# Editing a minibinder against a ubiquinol-cytochrome c chaperone domain

The starting design was a helical minibinder of 77 residues, set against a largely helical site on a ubiquinol-cytochrome c chaperone domain-containing protein from Alphaproteobacteria. All structures and binding effects described here were computed, not measured.

Target sequence: MFSRLFQRPRRERTIAALYGAIVAQARLPHFFAELGVPDTLEGRFEMVSLHAWLVMRRLAMGGKPTAEFNQGLFDFMFADLDFNLREMGAGDMKVGDKVKDLASHYYGRVGAYDAGIAAKEDPSVLESALDRNLYGSTLPDPAHVTAMAHYVRRQLAHLETFPIDRLLAGEVAFAAA

Starting binder: DRIKELRKLAFDEISKQVDKGKSPEEIVEVIFEKMKEYFGEDDKEDAKLFILFASNSLSFYKEPIQVSKLFKEKFGI

The binder's first helix lay against target E12, F76, F83 and E87. Its third ran from target R13 past G20 and R27 to L41, L81 and M88, and its fourth met P29, F32 and A33. Each candidate was built on and compared with the best design so far, called the reference. All edits were to the binder.

## 1. F53V

F53V was a probable impairment. Binder F53, in the third helix, had packed against target F76, and with valine the binder could not be placed reliably. The short, branched side chain may have been unable to reach its aromatic partner.

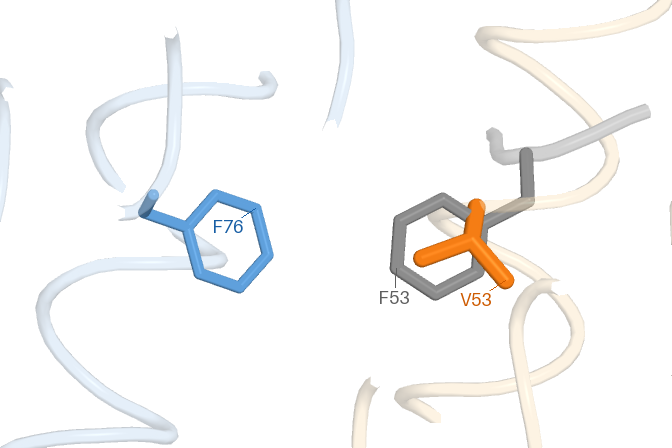
F53V near target F76, with the old side chain gray, the new one orange and target residues blue. The close-ups each come from a single predicted structure, whose polar contacts are dashed; only those that persist from model to model count as bonds in the text.

## 2. F53W+F60W

Versus the reference, F53W+F60W was predicted to bind worse. Binder F60 had nestled among target L41, L81, N84 and M88. With tryptophan there and opposite target F76, no dependable complex emerged. The larger rings may have crowded their sites, although neither edit could be blamed individually.

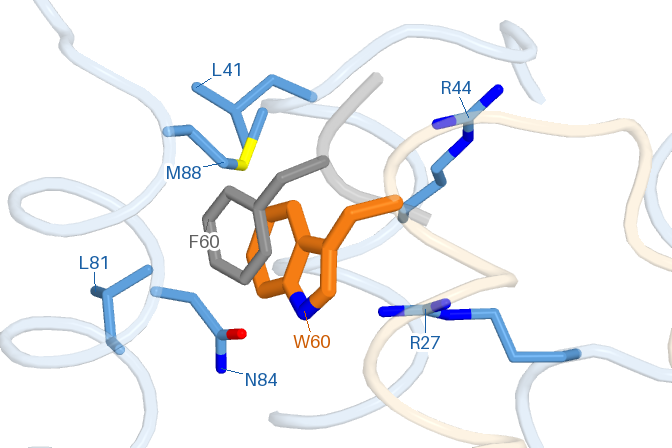
F60W among target L41, L81, N84 and M88.

## 3. R7E+L52Q

With R7E+L52Q, predicted affinity was lowered. Binder R7, in the first helix, had formed a salt bridge with target D80 and leaned on F83, while binder L52 covered target G20. The candidate's placement was uncertain, but charge reversal beside an aspartate and a polar amide over a glycine were both plausible liabilities.

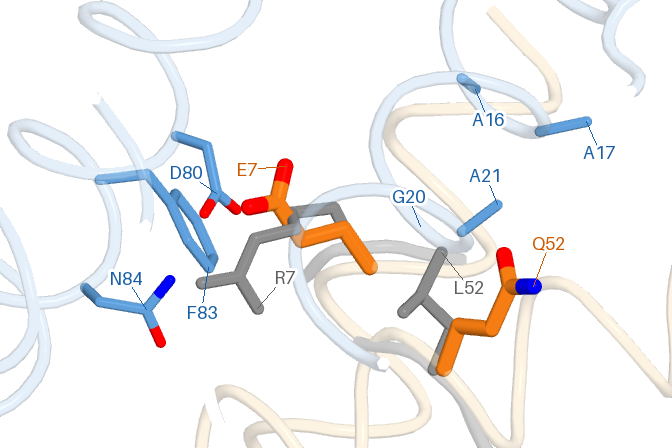
R7E+L52Q near target G20, D80 and F83.

## 4. K62F+E63P

The binder with K62F+E63P underperformed the reference in prediction. In the loop before the fourth helix, binder K62 had made a backbone hydrogen bond to target R44, and E63 had rested against the like-charged target D39. The model settled on no clear arrangement, so any distortion of the loop by proline remained conjecture.

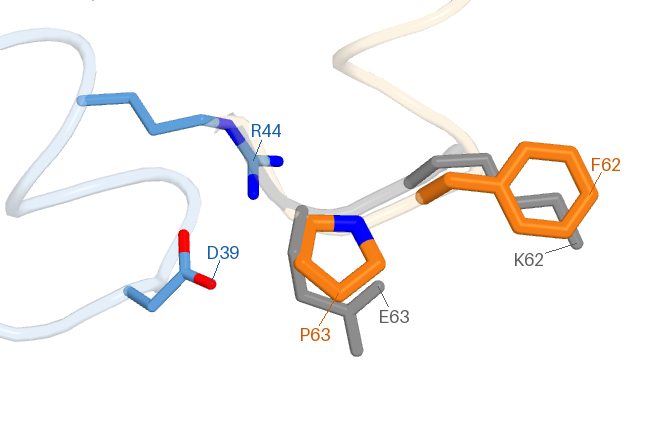
K62F+E63P beside target D39 and R44.

## 5. D46T

D46T probably weakened binding. Binder D46, in the third helix, had formed a salt bridge with target R13, which neutral threonine could not replace. The binding mode became doubtful after this single edit, suggesting that the charge pair helped to anchor the helix.

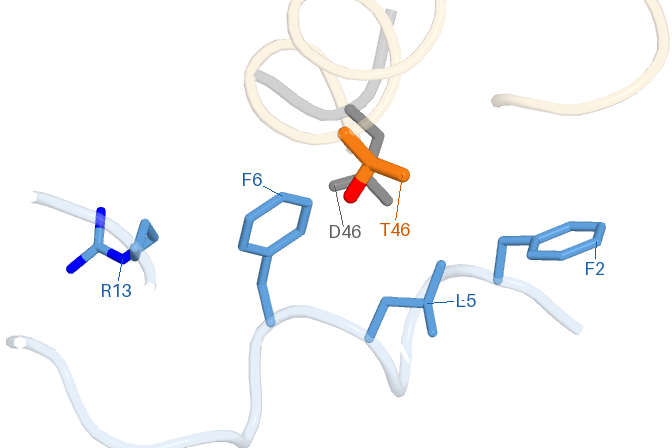
D46T near target R13.

## 6. D1E+P64N

Compared with the reference, D1E+P64N was predicted to bind far better, and it became the new reference. Binder D1 had sat near the like-charged target E12, whereas E1 made no lasting contact. At the start of the fourth helix, binder P64 had packed on target F32, D39 and R44. N64 still packed on F32 and R44, added packing and hydrogen bonds with R27, and made a backbone hydrogen bond to D39. Proline lacks a backbone NH, so its replacement may have helped, but the edits were not tested separately.

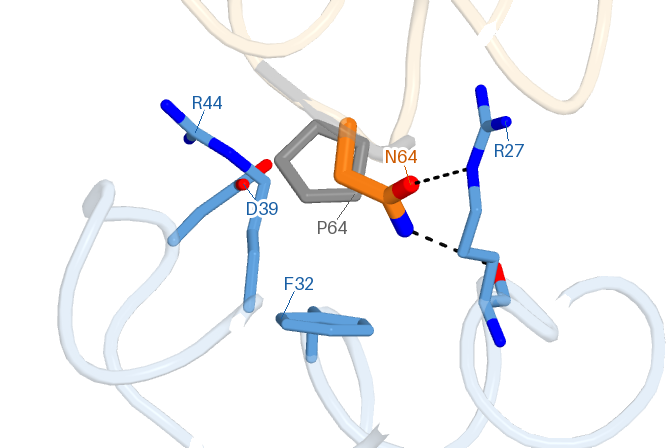
P64N among target R27, F32, D39 and R44.

## 7. F60I+I65F

Expected affinity fell with F60I+I65F. Binder I60 kept target L41, N84 and M88 but lost L81 and L85, which phenylalanine had reached in the reference. Binder F65 stayed on target F32 while exchanging packing on A33 for D39, and neighbouring N64 lost part of its hold on target R27. An underfilled pocket and a disturbed fourth helix were both possible causes.

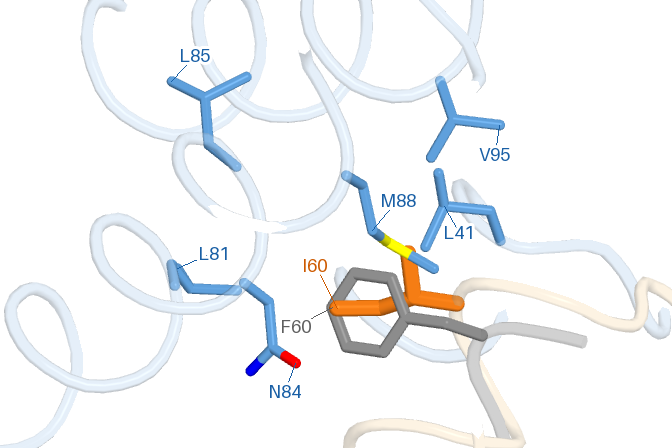
F60I among target L41, L81, N84, L85 and M88.

## 8. K8Y+S59Y

The binder carrying K8Y+S59Y was modelled as weaker than the reference. Binder Y8 packed on target F83 just as lysine had. In the third helix, Y59 kept the backbone bond to target R44 and packed on R27 and R44, but gave up serine's hydrogen bond to R27. Binder I3 also left target F76, so the added bulk may have shifted the interface.

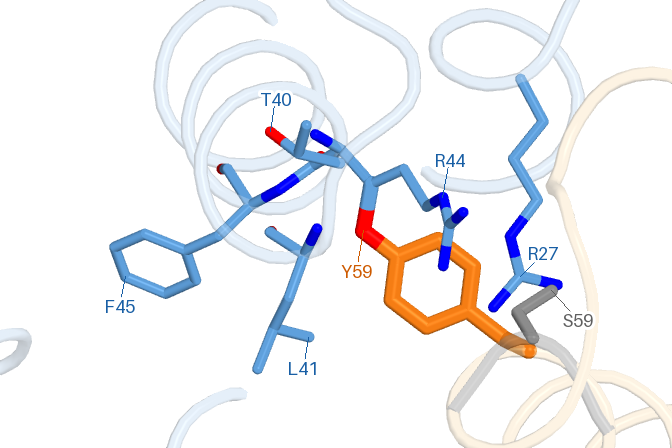
S59Y beside target R27 and R44.

## 9. N64E

N64E was a likely setback for binding. Glutamate retained the packing and the backbone bond to target D39, and replaced asparagine's hydrogen bonds to target R27 with a salt bridge. That bridge did not ensure a gain, perhaps because a longer, charged side chain sat poorly so near the acidic D39.

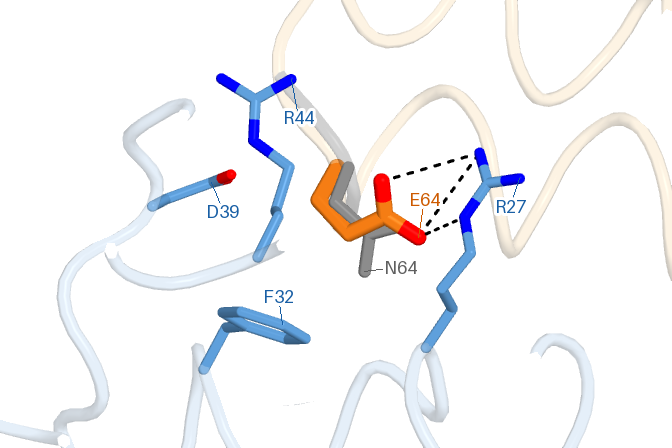
N64E near target R27, D39 and R44.

## 10. S15K

S15K was predicted to bind about as well as the reference, which was retained. Binder S15, in the first helix, had no consistent partner, and lysine only grazed target E87. The opposite charges apparently met too loosely to matter.

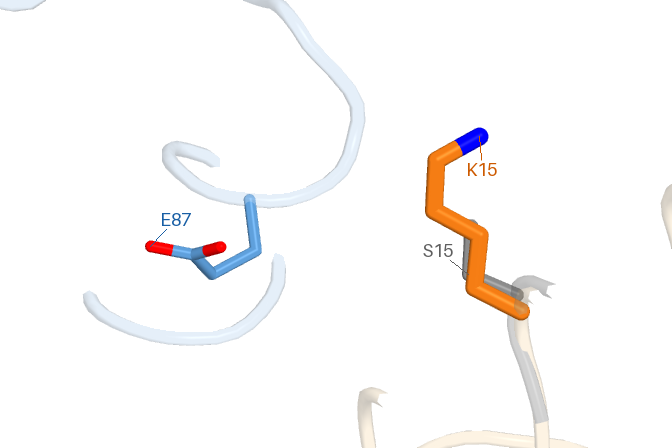
S15K beside target E87.

## 11. N56E+E63N

With N56E+E63N, computed affinity dropped sharply. Binder N56, in the third helix, had hydrogen-bonded to target R27 and D80, whereas E56 lost those bonds and put a negative charge near D80. Binder N63 removed a like-charge pairing with target D39 but scarcely touched it. Binder F53, S57 and F60 also lost their contacts with target F76, N84 and L81, respectively. Repulsion from D80 may have displaced the helix, though N56E was not tested alone.

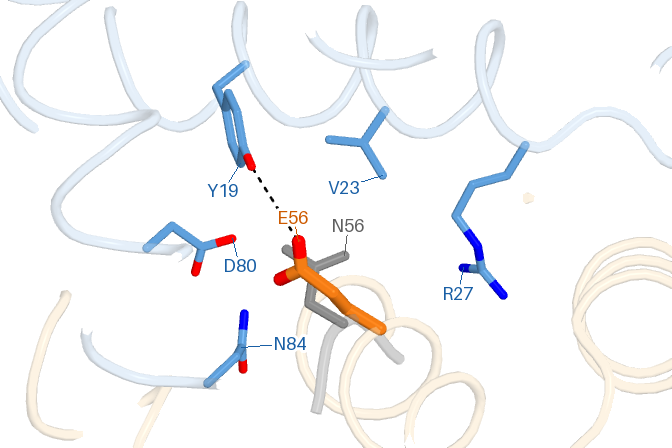
N56E near target R27 and D80.

## 12. N64G

The binder with N64G roughly matched the reference in predicted binding and was not carried forward. Glycine kept only the backbone bond to target D39, while binder I65 gained packing on that residue. Asparagine's side-chain contacts therefore seemed dispensable. Since the weaker E64 had also kept the backbone bond, a small, uncharged residue appeared to matter as well.

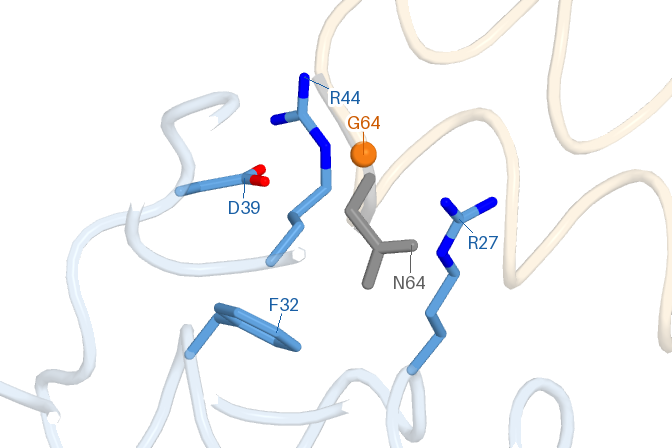
N64G near target R27, F32, D39 and R44.

## 13. F11I

F11I was a probable improvement and became the reference. In the first helix, binder F11 had packed on target F83, E87 and M88, and isoleucine exchanged M88 for N84. Binder S15 gained packing and a hydrogen bond with target E87, although N56 lost its bond to target R27. The smaller side chain may have let the helix settle closer.

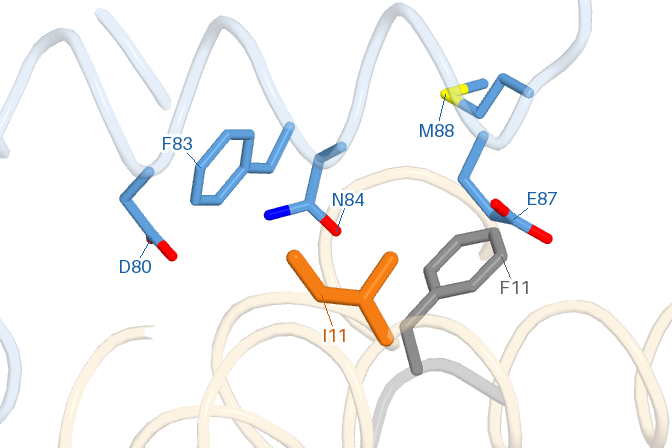
F11I near target F83, N84, E87 and M88.

## 14. K4L+N64Y

Against the reference, K4L+N64Y was expected to bind far worse. Binder L4 packed on target F83, where K4 had made no stable contact. Y64 preserved the packing and the backbone bond to target D39 but lost the hydrogen bonds to target R27, as did binder S59. Because glycine had been tolerated without asparagine's bonds, crowding by tyrosine was the likelier explanation, though K4L may have contributed.

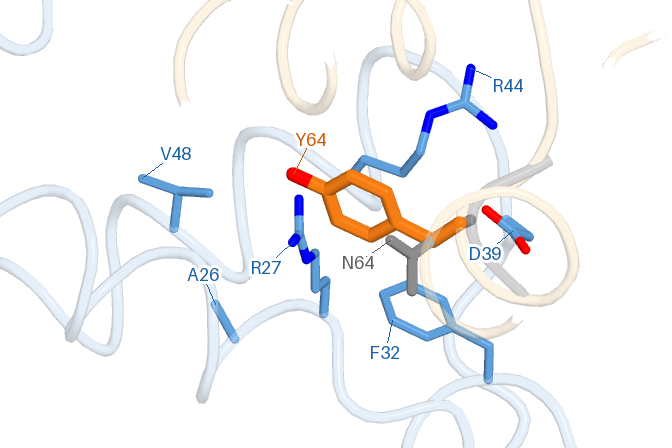
N64Y among target R27, F32, D39 and R44.

## 15. L49F+L52M

Predicted affinity rose with L49F+L52M, and both edits were kept. In the third helix, binder L49 had only brushed target R13 and A16, whereas F49 packed on both and on A17. M52 covered target G20 as leucine had. Binder I3 gained target A16 and binder E45 formed a salt bridge with target R13, while the R7 bridge to target D80 was lost. The pair probably filled the space above these small target residues more completely.

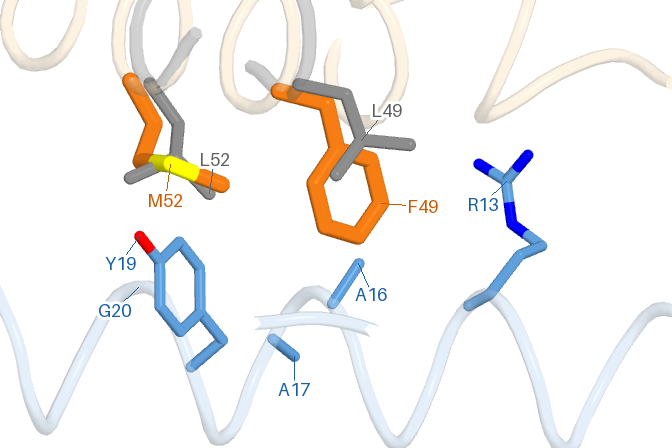
L49F+L52M over target R13, A16, A17 and G20.

## What the target favored

The best design overall carried D1E+F11I+L49F+L52M+P64N and was predicted to bind far better than the start, with a confidently modelled interface.

Final binder: ERIKELRKLAIDEISKQVDKGKSPEEIVEVIFEKMKEYFGEDDKEDAKFFIMFASNSLSFYKENIQVSKLFKEKFGI

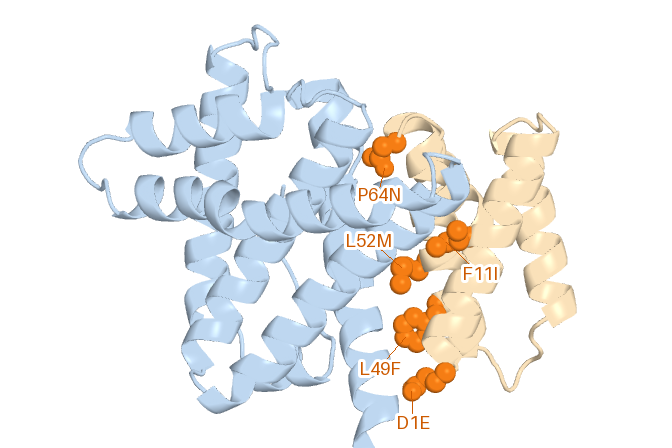
The final complex, with the target pale blue, the binder pale orange and side chains that differ from the start shown as orange spheres.

The predictions favored a nonpolar face on the binder's third helix: F49 and M52 over target A16, A17 and G20, F53 against target F76, and F60 in the pocket formed by target L41, L81 and M88. They also favored aspartate at binder position 46 opposite target R13, isoleucine at 11 against target F83 and N84, and asparagine or glycine at 64, with its backbone bonded to target D39.

They argued against valine at binder position 53, threonine at 46 and glutamate at 64. Less certainly, because the evidence came from paired edits, they discouraged acidic residues facing target D80, resizing the phenylalanine at 60, proline at 63 and tyrosine at 59 or 64.